Biochemist: What is the target?

Structural biologist: A carrier domain-containing protein from Actinomycetes, possibly just one domain of it. The site is mostly helical, with hydrophobic side chains bordered by charged ones.

Biochemist: The target sequence is: MTSSTRQSAEELLDLLTTEFGATEGSTAETPFDMMEFDSLVLVEVAVELSRRFGTEVPHEEVQEAGNVTGTVELLKSKGVAV

Our starting nanobody, numbered sequentially like the target, is: QVQLVESGGGLVQVGGSLRLSCVVSGSFFSFYIVGWYRQAPGKRREMVADITGNGITNYAGSVKGRFTISRDNAKKTSYLQMNNVKPEDTGVYYCRLEGRTDYWGQGTQVTVSS

In silico complex, binder last:
């Protein structure tokens, strides 16, 4: 994991904890279901990421990414400067 | 806690330039749309400019071509470069992080003198 990816993953984890109710003690590697995220929360996360970056982030791809670190890599693959 | 602190305000002559900064702490800055707003006495707070996490910008018509918004995600900072300022640019300038709950700074005063 690159230095940039680690920083962005920490920021995304903070977002999920603060705005989406991720379980305290979660890390960037914690699977989303261990954060107590159901499919509706993942849809909401995907919608917000799409809006905040102006690019399509389908919830199926967030689910496949599996955790915060994977989601940062997904965003990078879409050209988001994270 | 998310905190936003604006700085760089002050007195500037008509036609002059000023650069405002908004430093954000305790947040996931890169994942937020950052906005700059201003409020003159007796007027509503109005949007000046905003910028997405990946740098897509939008400007109010009254400042387009004169103001430039930017961000440095590594420093958790947004800048508003104000060029060719006019008396109507006088007001308190606020930065905003747009989220499920909006976060606002306390504002910095800009006064354009002739």
């Amino acid at each position: 994991m690159t230095s940039s990816t680690r920083q962005s993953a920490e920021e995304l984890l903070d977002l999920l904890t603060t705005e989406f109710g991720a379980t305290e003690g979660s890390t960037a590697e914690t699977p989303f279901d261990m954060m107590e995220f159901d499919s509706l929360v993942l849809v909401e996360v995907a919608v917000e990421l799409s809006r905040r970056f102006g690019t399509e982030v389908p919830h199926e791809e967030v689910q496949e990414a599996g955790n915060v670190t994977g989601t940062v890599e997904l965003l990078k693959s879409k050209g988001v400067a994270v | 806690q998310v905190q936003l602190v604006e700085s760089g305000g002050g007195l500037v002559q008509v036609g002059g330039s000023l650069r405002l900064s908004c430093v954000v702490s305790g947040s996931f800055f890169s994942f937020y749309i950052v906005g700059w707003y201003r409020q003159a006495p007796g007027k509503r707070r109005e949007m000046v400019a905003d910028i997405t996490g990946n740098g897509i910008t939008n400007y109010a018509g009254s400042v387009k071509g004169r103001f430039t918004i930017s961000r440095d995600n590594a420093k958790k900072t947004s800048y508003l470069q104000m060029n060719n300022v006019k008396p109507e640019d006088t007001g308190v300038y606020y930065c905003r992080l747009e989220g499920r709950t909006d976060y606002w700074g306390q504002g910095t005063q800009v006064t354009v003198s002739s």

Structural biologist: All structures and binding effects here are computed; none is measured.

Biochemist: What about F29D with F31M, in the nanobody's CDR1?

Structural biologist: F29 grazes target E11. F31 nestles among target E11, L12, L15, L49, F53 and L75, its backbone hydrogen-bonding to R52. The pair is expected to reduce affinity sharply, and no reliable pose emerges. Losing the buried ring or adding an acid near E11 could be responsible.

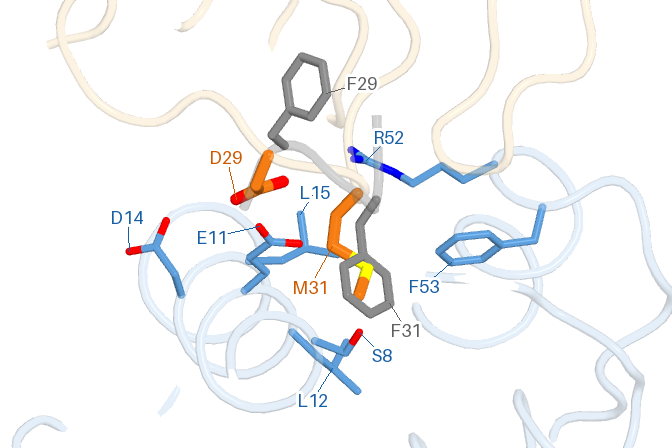
F31M and F29D near target E11, L12, L15 and F53, with old side chains gray, new ones orange and target residues blue. The close-ups each come from a single predicted structure, whose polar contacts are dashed; the discussion ignores those that don't recur across predictions.

Biochemist: And F31I with R100N?

Structural biologist: Besides F31, this replaces CDR3's R100, which lies against target E19 and F20 and hydrogen-bonds to E19's backbone. The mutant ranks far worse, with no convincing pose. Both replacements may be too short, but their effects cannot be separated.

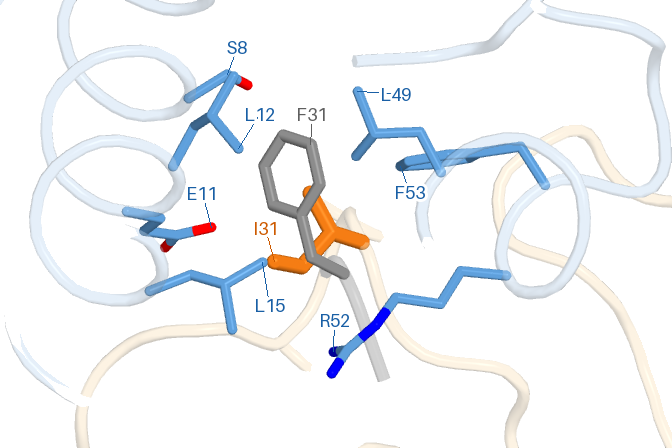
F31I beside target L12, L15, L49 and F53.

Biochemist: What does S30I do?

Structural biologist: S30 hydrogen-bonds to target E11 through side chain and backbone. The change is predicted to be tolerated, with no clear gain. Isoleucine keeps the backbone bond and rests against E11 and V82; binder F31 also reaches V82, while F28 loses E11. New packing probably offsets the losses.

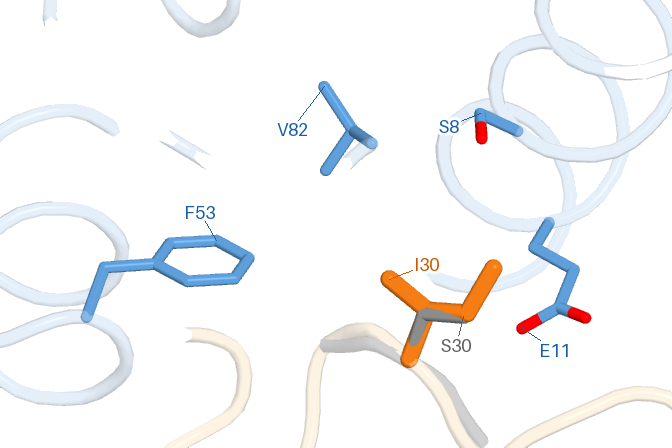
S30I with target E11, F53 and V82.

Biochemist: How about G99N, in CDR3?

Structural biologist: G99 only brushes target E19 and R52. Asparagine ranks worse and cannot be placed with confidence. The loop may need glycine's small size or backbone freedom.

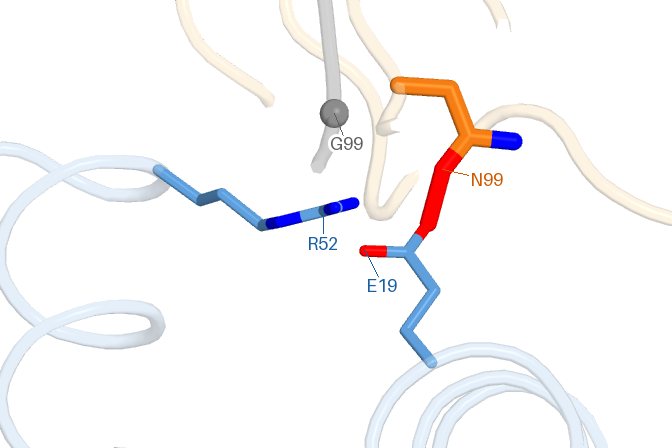
G99N near target E19 and R52.

Biochemist: And Y103I, further along that loop?

Structural biologist: Y103 skims target T18 and E19. This mutant is expected to be a weaker binder, and its pose is uncertain. Such light contacts don't explain that; perhaps tyrosine supports the loop.

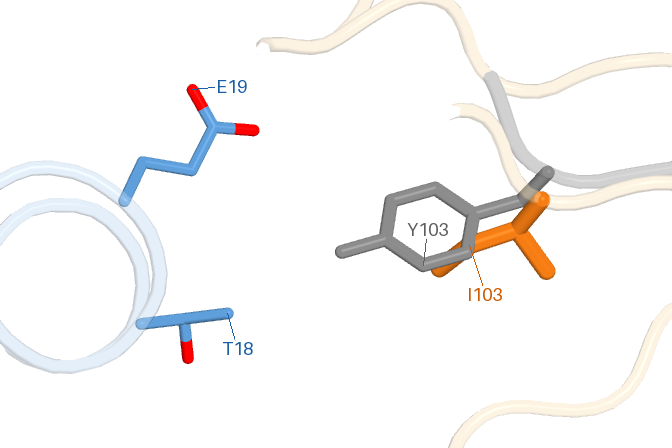
Y103I near target T18 and E19.

Biochemist: What happens with F28T, in CDR1?

Structural biologist: F28 leans on target E11, D14 and T18. The change is expected to enhance affinity, making this the current lead. Threonine hardly reaches E11 and D14, but binder T101 gains a backbone hydrogen bond to E19. A nonpolar ring may be a poor match for this acidic edge.

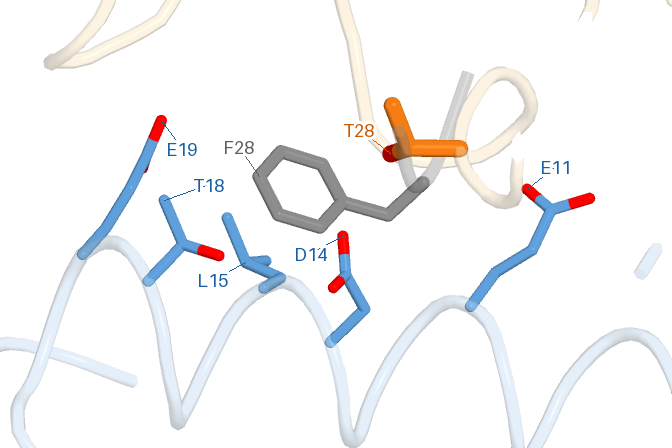
F28T with target E11, D14 and T18.

Biochemist: On that lead, what about S27G with G99A?

Structural biologist: S27 hydrogen-bonds to target D14, and G99 still just brushes E19 and R52. Together they are predicted to be highly damaging, leaving no dependable pose. The missing hydroxyl, crowding at 99, or both could matter.

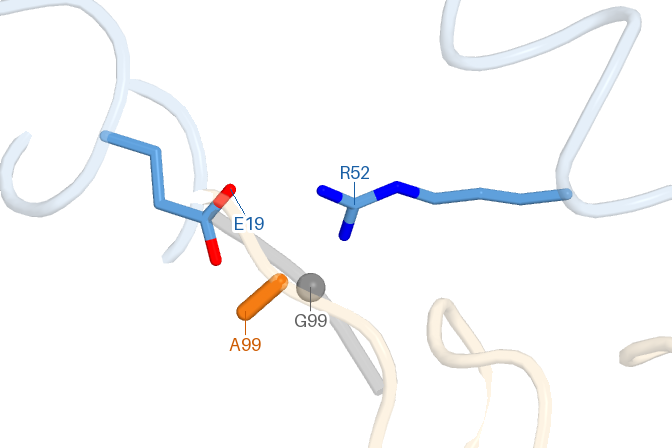
G99A beside target E19 and R52.

Biochemist: And R100F?

Structural biologist: In the current lead, R100 hydrogen-bonds with target E19, presses against E19 and F20, and forms a salt bridge with E44. Phenylalanine ranks much worse, without a trustworthy pose. A ring could pack, but presumably cannot replace arginine's charge and hydrogen-bond donors among these acids.

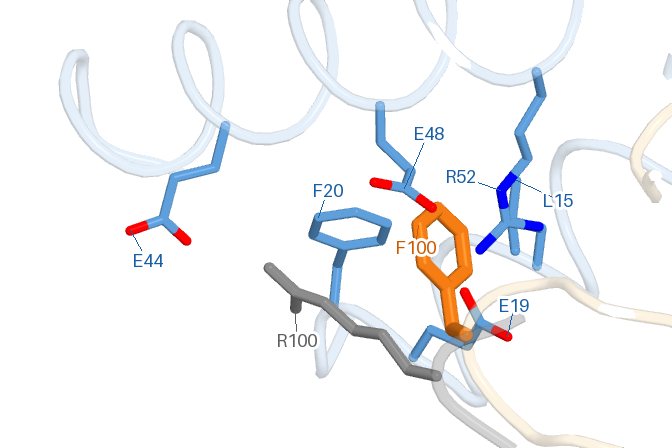
R100F laid onto the earlier design's pose, with target E19, F20, E44 and E48.

Biochemist: How does T28H with F31W fare?

Structural biologist: T28 makes only glancing contact with target E11 and D14; F31 occupies the leucine-lined pocket and touches S8. The mutant is expected to be a much stronger binder and becomes the current lead. H28 packs against both acids and hydrogen-bonds to D14. W31 keeps phenylalanine's contacts, reaches V82 and hydrogen-bonds to E11. Binder I33 gains target R51, though S27's bond to D14 and the backbone bonds from F29 and S30 to E11 disappear. Rings that both pack and donate hydrogen bonds seem to suit this surface, but this mutant cannot divide the credit.

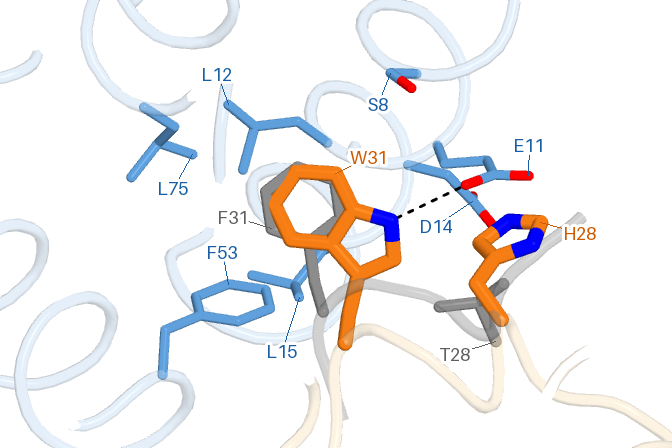
F31W and T28H with target E11, L12, D14, L15 and F53.

Biochemist: What if H28S follows?

Structural biologist: That replaces the ring lying on target E11 and bonded to D14. It is expected to reduce affinity greatly. Serine scarcely touches either acid, suggesting that histidine's reach matters as well as its polarity.

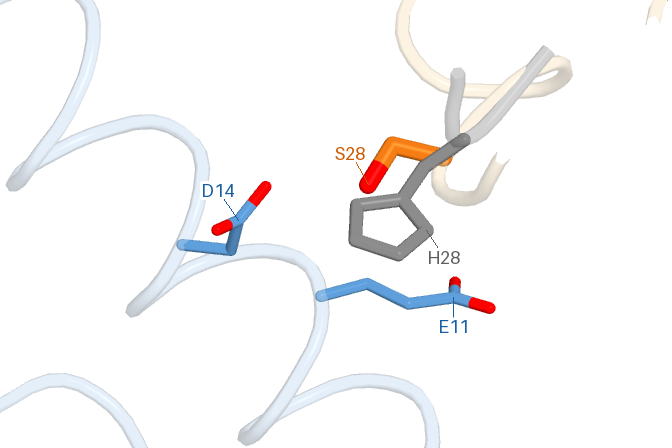
H28S beside target E11 and D14.

Biochemist: And G99E?

Structural biologist: G99 now sits at the fringe of target E48, R51 and R52. Despite the nearby arginines, glutamate is predicted to be very damaging, and no credible pose results. Every replacement here so far fits a need for glycine; repulsion from E48 might add to the cost.

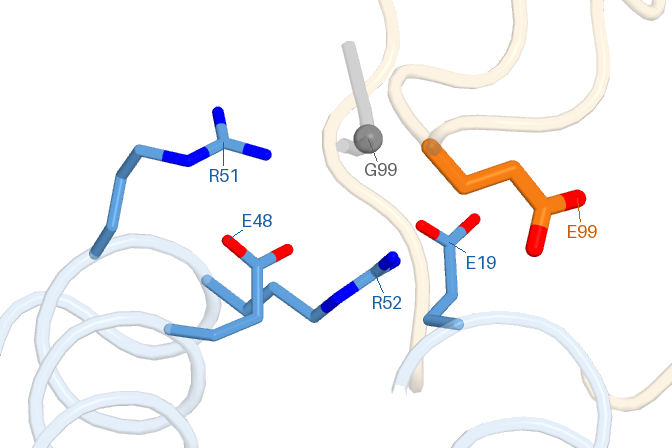
G99E with target E48, R51 and R52.

Biochemist: What about W31N?

Structural biologist: W31 fills the target pocket and hydrogen-bonds to E11. Asparagine ranks far below the current lead, with its placement unresolved. It can donate a hydrogen bond, but is probably too small and polar for the leucines.

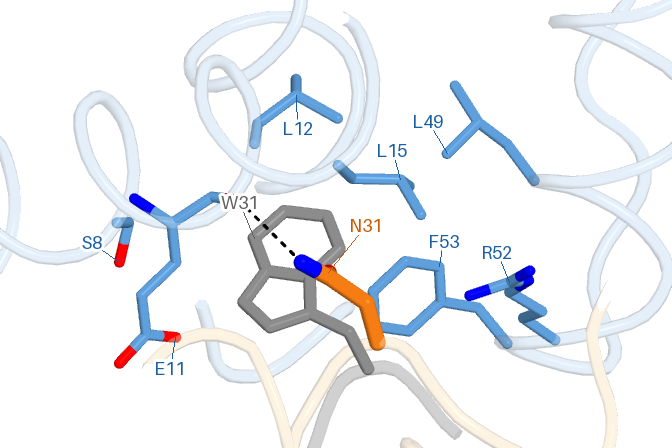
W31N among target E11, L12, L15, L49 and F53.

Biochemist: How about S30V with D102S?

Structural biologist: S30 now barely meets target E11 and F53, and CDR3's D102 has no lasting target contact. The pair is predicted to be advantageous, so it becomes the current lead. V30 packs against target V82, S102 makes no steady contact, and G99's backbone gains a hydrogen bond to R51. Hydrophobic packing may help, as may shedding negative charge near an acidic target. Since isoleucine reached V82 earlier without benefit, valine cannot simply take the credit.

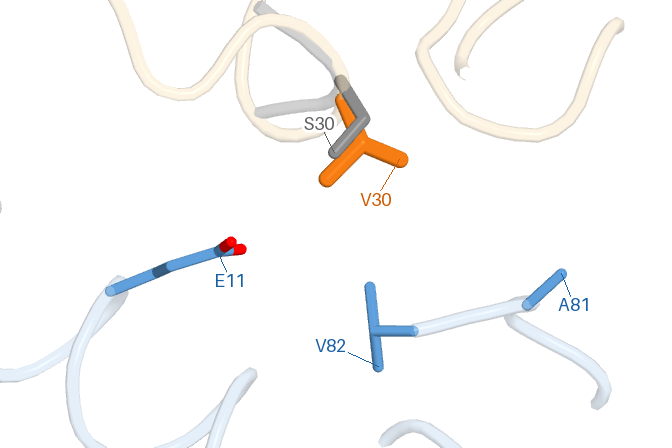
S30V near target E11, A81 and V82.

Biochemist: And W31Y with R100M?

Structural biologist: W31 sits in the pocket, while R100 contacts target E19, F20 and E48 and pairs with E44. A far weaker binder is expected, and the pose is unreliable. Tyrosine may fit the pocket poorly, and methionine cannot form the salt bridge; either could contribute.

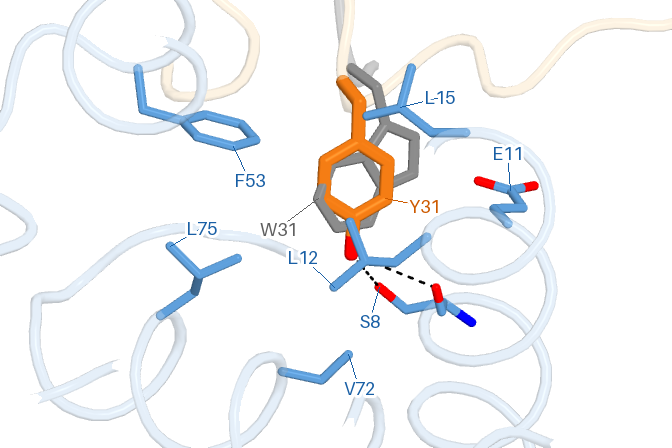
W31Y with target L12, L15, F53 and L75.

Biochemist: What do V30F and G53P do together?

Structural biologist: V30 touches target V82, and CDR2's G53 makes a backbone-to-backbone hydrogen bond with R52. This mutant ranks much worse. F30 packs against target F53 and V82, and P53 against R52 and F53, but the backbone bond is gone. Binder I33 also loses R51, and T52 loses R52 and F53. Proline, which has no backbone NH, may disrupt this close fit, though the bulk at 30 could too.

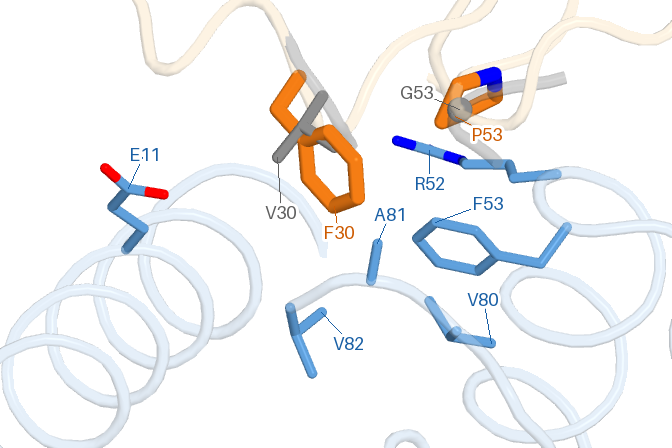
V30F and G53P with target R52, F53 and V82.

Biochemist: And W31F on its own?

Structural biologist: W31 spans the pocket from target S8 to L75 and V82, and bonds to E11. Restoring phenylalanine is expected to reduce affinity severely. It keeps much of the packing and the backbone bond to R52, but loses S8, L75 and the E11 hydrogen bond. CDR3 also loses G99's bond to R51 and R100's contact with E48. This isolates tryptophan's contribution, likely from its larger ring and its NH.

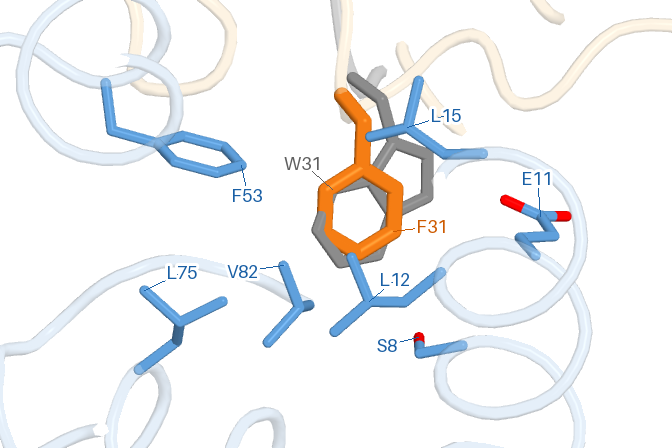
W31F among target S8, E11, L15, F53 and L75.

Biochemist: Which design ranks best overall?

Structural biologist: The one carrying F28H, S30V, F31W and D102S. It ranks far better than the start, with a confidently predicted interface.

Its sequence is: QVQLVESGGGLVQVGGSLRLSCVVSGSHFVWYIVGWYRQAPGKRREMVADITGNGITNYAGSVKGRFTISRDNAKKTSYLQMNNVKPEDTGVYYCRLEGRTSYWGQGTQVTVSS

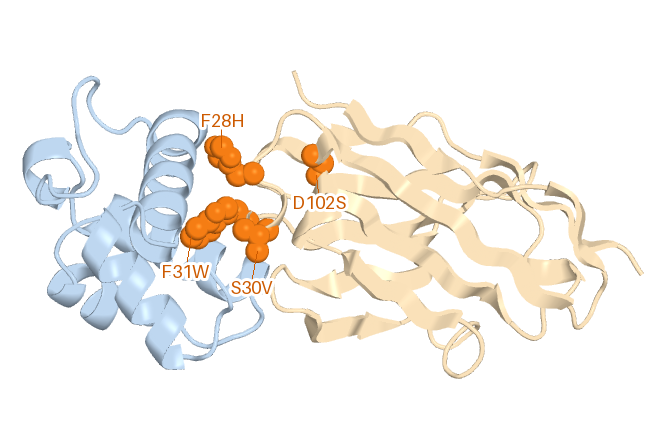
The final complex, with the target pale blue, the binder pale orange and side chains that differ from the start as orange spheres.

Biochemist: So what does this target want from a binder?

Structural biologist: The predictions favor tryptophan at 31, filling the hydrophobic pocket and bonding to target E11; histidine at 28, reaching D14; and arginine at 100, facing E19 and E44. They favor keeping G99 and Y103 and, less certainly, V30 together with S102. Binder Y32 bonds to target E19, E98 pairs with R51, and G53 and N54 bond to the backbone of R52 and F53, though none is tested alone. The predictions argue against smaller residues at 31, serine or phenylalanine at 28, any side chain at 99, an uncharged residue at 100, and F30 combined with P53.